# A nanobody interface with an HU domain

The target is an HU domain-containing protein from Bacteroidales, a member of a family known for binding DNA. The site spans one face of a helix, the neighboring strands and their connecting loops, and it mixes hydrophobic side chains with many lysines and arginines.

Target sequence: MNKKELIRAISRELNPPMSQDKITLILDKAVEITKRTLATGEPVKWAGFGSFVLKDVPPRYYYSTKQKKYTTSKGSKRITFVPSRAK

Starting nanobody: EVQLVESGGGLVQAGGSLRLFCAASGFTSDNYEAAWLRQAPGKRREWVALIESNGRATYADSVKDRFTISRDNAKNTVSLQMNSLKPEDTAIYFCARFLDDGGILWGQGTQVTVSS

This is the structural model for those sequences.
């Protein structure tokens, strides 16, 4: 299921109905806020579902074809979803 | 394989202007989102501005109408024009990029100091 299909499903299941355009705006803003919050290092928690967190991606030693030499990548973090524990 | 380097920081008097640059290597696509963050002494890192792949920009309320984020896809750079600077803008500024695989990368930061 892609984003467009999810929006359509939400629109059909709401009572009263909500337009797909409005649902799109809400979801796009939610993703934007989630991404910029995570970029500061703060997790985004969805109670009963899970949390979006940053996990470390280790630095890598590799040959750069552009620089024609071995180099070390800078460390980065990956947005990761951690499900809530079931009781 | 993606590296970000910030530049353009320095000491400036209140009311002055600075332009920060973020150069990236290893990107081959214009389909990325980028952000500027900052961290003042003793404070949490905070979001400043974000620019989408289509050029749509959003700003924190504290910098709105004073700061402008922009991107140059030909040079693979993102910049932050900072006008009407205040002492409260003193911080280490970091650029960030949201990678296609869900990664977030940022550089080492550049110091901006605004004196009264």
């Amino acid at each position: 299921m892609n984003k467009k299909e999810l929006i359509r499903a939400i629109s059909r299941e709401l009572n009263p109905p909500m337009s797909q355009d409005k649902i799109t705006l809400i979801l796009d803003k939610a993703v934007e806020i989630t991404k910029r919050t995570l970029a500061t290092g703060e997790p985004v928690k969805w109670a009963g579902f899970g949390s979006f967190v940053l996990k470390d991606v280790p630095p890598r030693y590799y040959y750069s074809t552009k620089q024609k030499k071995y180099t070390t990548s800078k460390g980065s973090k990956r947005i990761t979803f951690v499900p809530s524990r079931a009781k | 394989e993606v590296q970000l380097v910030e530049s353009g920081g320095g000491l400036v008097q209140a009311g002055g202007s600075l332009r920060l640059f973020c150069a990236a290597s290893g990107f081959t696509s214009d389909n990325y989102e980028a952000a500027w963050l900052r961290q003042a002494p003793g404070k949490r890192r905070e979001w400043v501005a974000l620019i989408e792949s289509n050029g749509r920009a959003t700003y924190a309320d504290s910098v709105k109408d004073r700061f402008t984020i922009s991107r140059d896809n030909a040079k693979n750079t993102v910049s932050l024009q900072m006008n009407s600077l205040k002492p409260e803008d003193t911080a280490i500024y970091f650029c960030a990029r949201f990678l296609d695989d869900g990664g977030i990368l940022w550089g080492q930061g550049t110091q901006v100091t605004v004196s009264s």

Residues are numbered sequentially along each chain, not by an antibody scheme. All structures and all shifts in binding described here come from computation, with no experiment to confirm them. Each mutant alters the nanobody and is compared with its parent, the best design up to that point.

At the start, the nanobody's Glu33 forms a salt bridge with Lys35 on the target helix, while its framework residues Leu37 and Trp47 rest against the same helix. In CDR3, Gly102 and Ile104 make backbone hydrogen bonds with target Ile79 and Lys77, respectively.

## CDR3 along the target's strands

The first mutant combines Gly102 to Asn with Ile104 to Val, and it ranks about level with the parent. Both backbone hydrogen bonds survive. The shorter valine still touches target Leu54 and Ile79 but no longer reaches Leu38 and Ala39 on the helix. Neither mutation is carried forward.

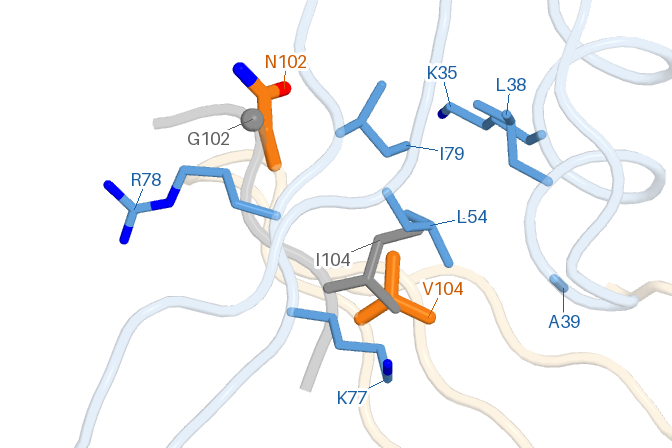
Gly102 to Asn and Ile104 to Val, with old side chains in gray, new ones in orange and target residues, including Leu38, Leu54 and Ile79, in blue. Throughout, dashed lines are the polar contacts of just the one model drawn; the text follows the consensus of the predictions, so the two can differ.

With Ile104 to Gln, predicted binding is much weaker. Isoleucine sits in a hydrophobic patch formed by target Leu38, Ala39, Leu54 and Ile79, where a polar amide is probably costly to bury. The mutant cannot be placed reliably on the target, so its contacts are unknown.

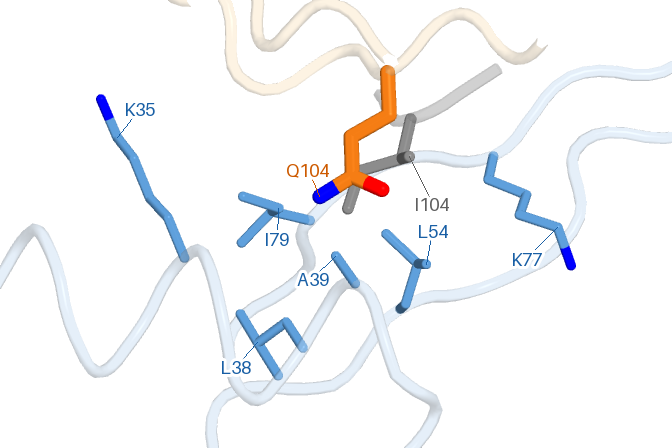
Ile104 to Gln beside target Leu38, Ala39, Leu54 and Ile79.

Gly103 to Tyr ranks higher. Glycine only grazes target Lys77 and Arg78, whereas tyrosine lies against Val57, Arg60 and Arg78. Aromatic rings suit the flat ends and long stems of arginines, which may explain the gain. Elsewhere, binder Val2 gains a backbone hydrogen bond with target Thr72, and binder Asp101 loses its salt bridge to Arg78. This mutant becomes the parent.

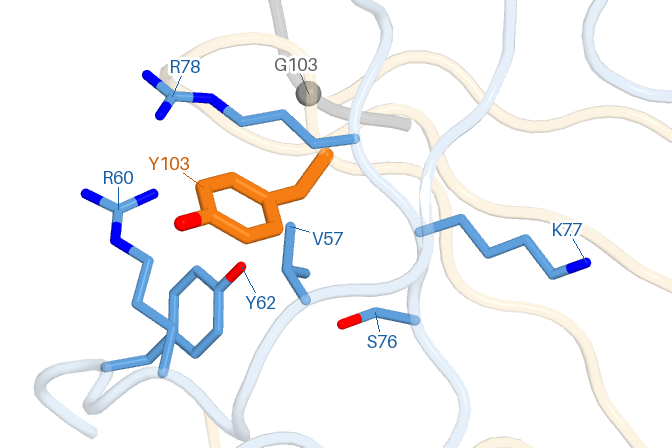
Gly103 to Tyr among target Val57, Arg60, Tyr62 and Arg78.

Changing Ile104 to Leu makes predicted binding weaker. Leucine keeps the backbone bond and touches target Ala39 and Leu54, but gives up Leu38 and Ile79. The two side chains are isomers, so the likely issue is shape: isoleucine branches at the beta carbon, leucine one carbon farther out.

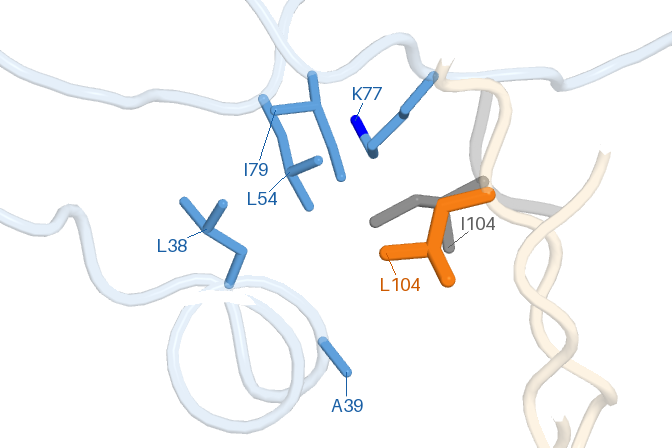
Ile104 to Leu with target Leu38, Ala39, Leu54 and Ile79.

## Around the target's arginines

Thr28 to Leu in CDR1, together with Tyr103 to His, ranks lower. Threonine only brushes target Lys66, and leucine finds no lasting partner. Histidine retains target Arg78 but loses Val57 and Arg60. The smaller ring is a plausible cause, although the two mutations cannot be separated.

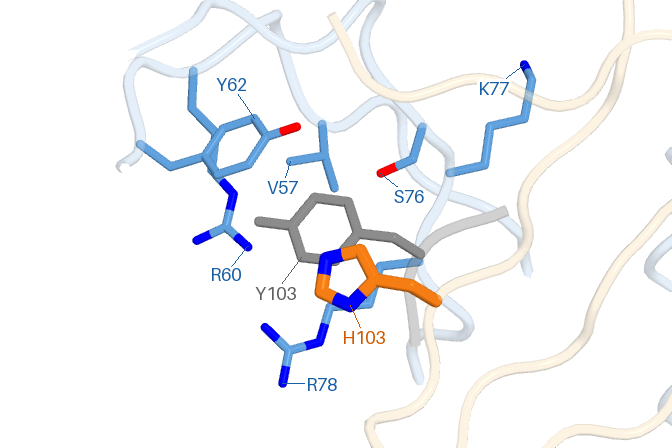
Tyr103 to His near target Val57, Arg60 and Arg78.

For Asp101 to Ser in CDR3, predicted binding is much weaker. In this parent, the aspartate forms a salt bridge with target Arg60, and its backbone hydrogen-bonds to Arg78. Serine holds neither contact, suggesting that negative charge matters beside this basic surface.

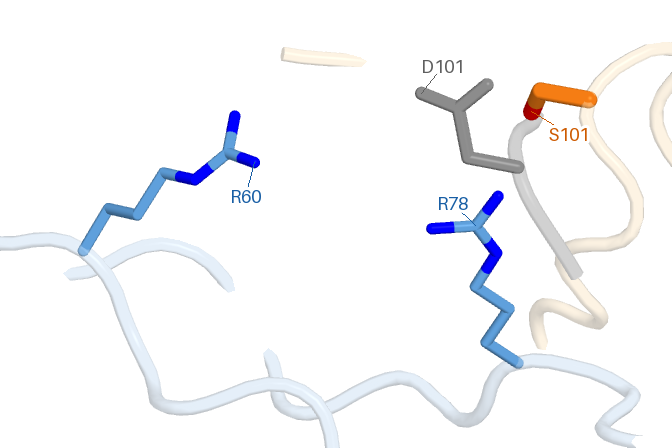
Asp101 to Ser with target Arg60 and Arg78.

Pairing Asp100 to Glu with Tyr103 to Leu leaves the ranking essentially unchanged. Neither acid at binder position 100 engages the target steadily. Leucine loses target Arg60 but still covers Val57 and Arg78, so an aromatic ring may not be essential here. The parent keeps Asp100 and Tyr103.

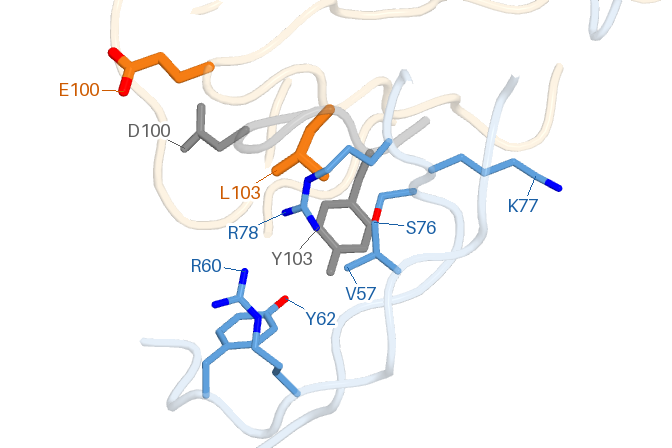
Asp100 to Glu and Tyr103 to Leu near target Val57, Arg60 and Arg78.

## The paired backbone and its neighbors

Gly102 to His plus Ile104 to Leu ranks far lower. Both positions keep their backbone bonds, but leucine again loses target Leu38 and Ile79, and binder Asp101 loses its hydrogen bond to target Arg78. The drop exceeds that for leucine alone, which suggests that histidine adds a cost in this combination.

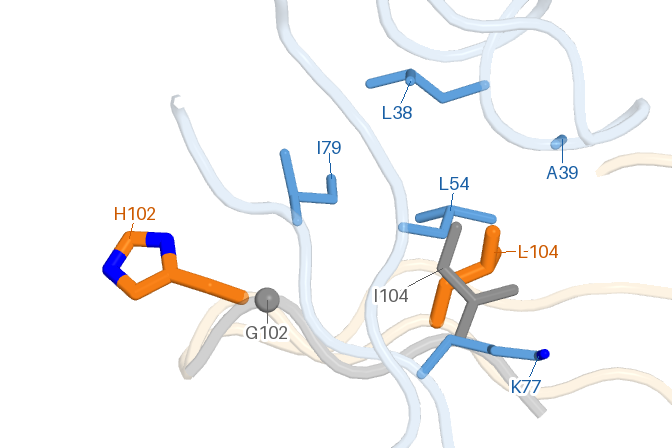
Gly102 to His and Ile104 to Leu beside target Leu38, Leu54, Lys77 and Ile79.

Ile104 to Glu gives much weaker predicted binding. As with glutamine, no dependable bound arrangement emerges. Replacing isoleucine's contacts with target Leu38, Leu54 and Ile79 would probably mean stripping water from a charge in nonpolar surroundings.

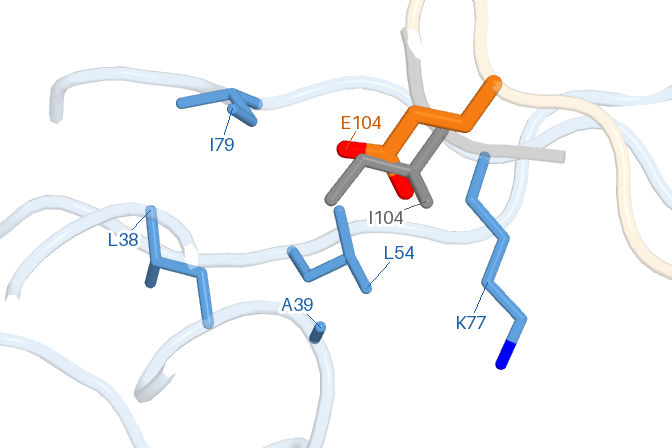
Ile104 to Glu with target Leu38, Leu54 and Ile79.

Gly102 to Glu plus Leu105 to Phe ranks far higher. Glutamate preserves the backbone bond to target Ile79, and its side chain lies along Arg78 and forms a salt bridge with it. Phenylalanine extends leucine's contact with target Ser76 to Ser73 and Gly75, small residues that a flat ring can approach closely. In CDR1, Thr28 and Ser29 also gain contacts among target Lys66, Gln67 and Lys69. Either mutation or both could be responsible, and both enter the new parent.

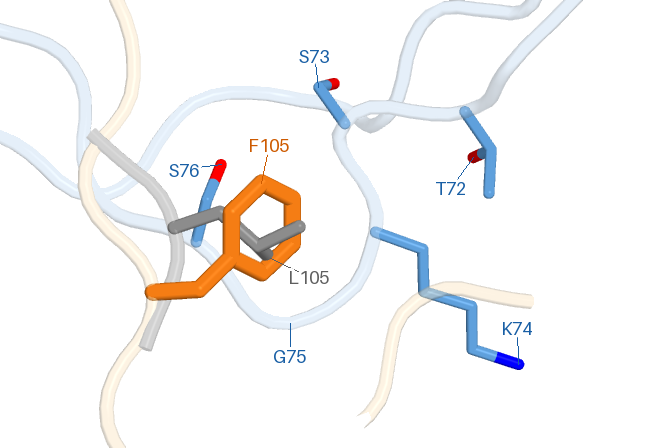
Leu105 to Phe beside target Ser73, Gly75 and Ser76.

Predicted binding is weaker after Phe105 to Trp. Tryptophan touches the same target residues and even adds a hydrogen bond to the backbone of Lys74, so the local contacts do not explain the result. Binder Ile104 loses target Leu38, hinting that the larger ring disturbs the fit nearby.

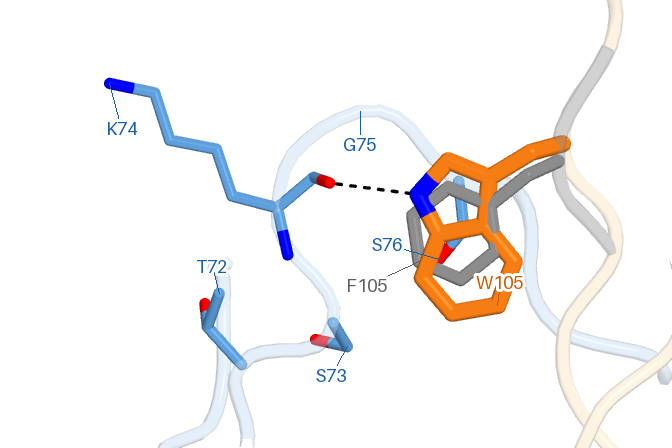
Phe105 to Trp with target Ser73, Lys74, Gly75 and Ser76.

## The CDR1 and CDR3 surfaces

The mutant carrying Phe27 to Ser and Tyr103 to Asn ranks far lower. Serine abandons phenylalanine's contact with target Gln67. In this parent, Tyr103 hydrogen-bonds to target Arg60 and nestles among Tyr62, Ser73, Ser76 and Arg78, whereas asparagine makes only glancing contact. Both loops lose interactions, so the drop cannot be assigned to one.

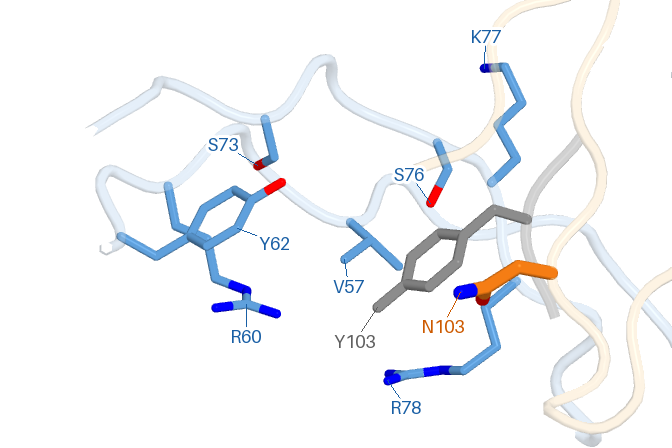
Tyr103 to Asn among target Arg60, Tyr62, Ser76 and Arg78.

Ser29 to Asp in CDR1 weakens predicted binding. Serine hydrogen-bonds to the backbone of target Lys66 and, through its own backbone, to Gln67. Aspartate still touches Gln67 but makes neither bond. A carboxylate cannot donate a hydrogen bond as a hydroxyl can, which may outweigh any attraction to nearby lysines.

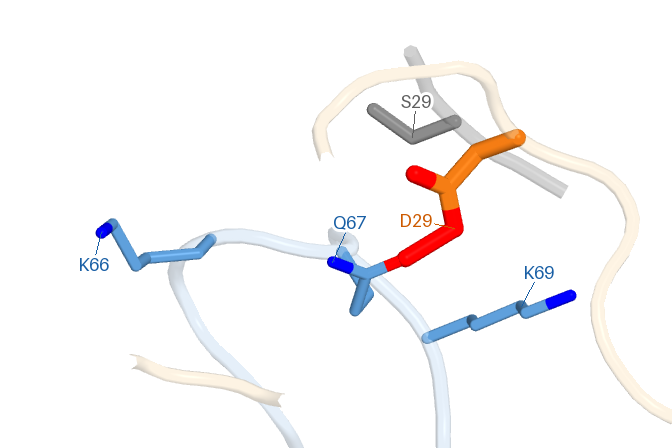
Ser29 to Asp near target Lys66, Gln67 and Lys69.

With Ile104 to Trp, the design ranks far lower. Tryptophan retains all of isoleucine's partners and adds target Lys35, yet binder Thr28, Ser29 and Asn31 lose their backbone hydrogen bonds to target Gln67. The extra bulk seems to be accommodated at the expense of CDR1.

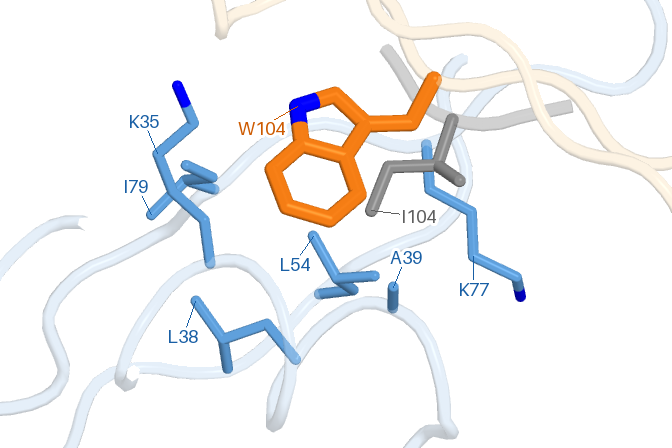
Ile104 to Trp with target Lys35, Leu38, Ala39, Leu54 and Ile79.

Ile104 to Phe makes predicted binding much weaker. The ring meets target Ala39, Leu54 and Lys77 but misses Leu38 and Ile79. The nanobody shifts on the target and CDR1 contacts break, again suggesting that this patch has little room for an aromatic side chain.

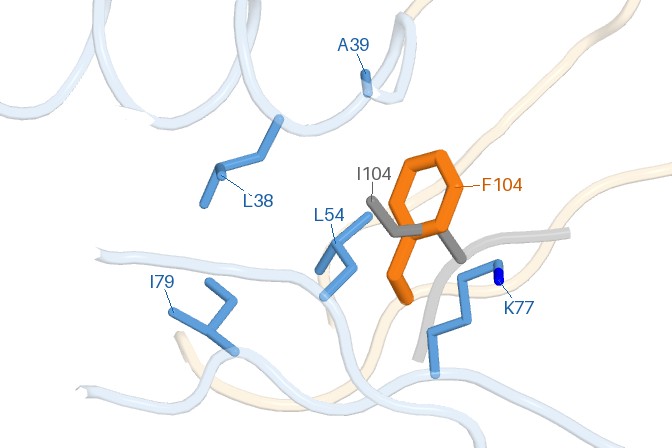
Ile104 to Phe beside target Leu38, Ala39, Leu54, Lys77 and Ile79.

Combining Asn31 to Asp with Tyr103 to Ile yields a far lower rank. Aspartate gains a salt bridge with target Lys66 but loses the backbone hydrogen bond to Gln67, and other CDR1 contacts disappear. Isoleucine keeps target Tyr62 and Arg78 while losing Arg60, Ser73 and Ser76. The new salt bridge apparently cannot offset these losses, though each mutation's share is unknown.

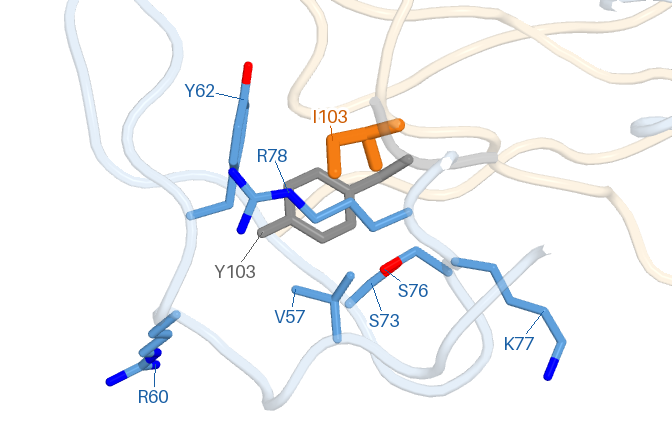
Tyr103 to Ile among target Arg60, Tyr62, Ser73, Ser76 and Arg78.

## The whole interface

The best design overall carries Gly102 to Glu, Gly103 to Tyr and Leu105 to Phe. Its predicted binding is much stronger than that of the starting nanobody, and its interface is modelled with confidence.

Final nanobody: EVQLVESGGGLVQAGGSLRLFCAASGFTSDNYEAAWLRQAPGKRREWVALIESNGRATYADSVKDRFTISRDNAKNTVSLQMNSLKPEDTAIYFCARFLDDEYIFWGQGTQVTVSS

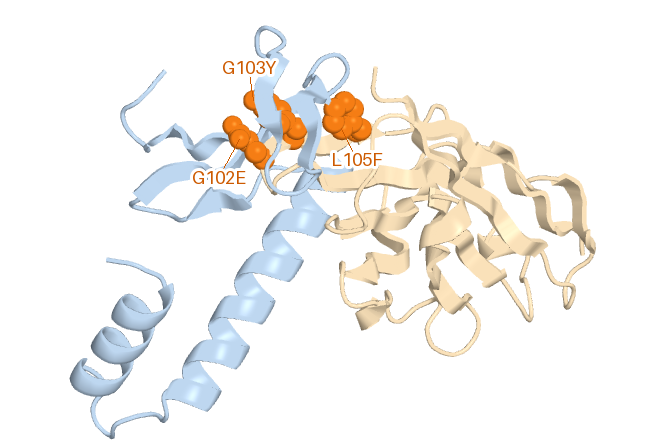
The final complex, with the target in pale blue, the nanobody in pale orange and the side chains that differ from the start as orange spheres.

The predictions favor a CDR3 whose backbone pairs with target Lys77 and Ile79 while binder position 104 fills the adjacent hydrophobic patch. That position appears to need a compact, beta-branched side chain: nothing tried improves on isoleucine, and valine is tolerated in a double mutant. Leucine, aromatic rings and polar or charged groups are best avoided there.

Around this anchor, the predictions favor Asp101 facing the basic surface and a broad side chain at binder position 103, with tyrosine best supported and leucine comparable in one pairing. Glu102 and Phe105 are favored as a pair, meeting target Arg78 and the Ser73 to Ser76 loop, while tryptophan at 105 ranks lower. In CDR1, they favor keeping Ser29 and the hydrogen bonds to target Lys66 and Gln67, and avoiding added charge or bulk that disrupts those bonds.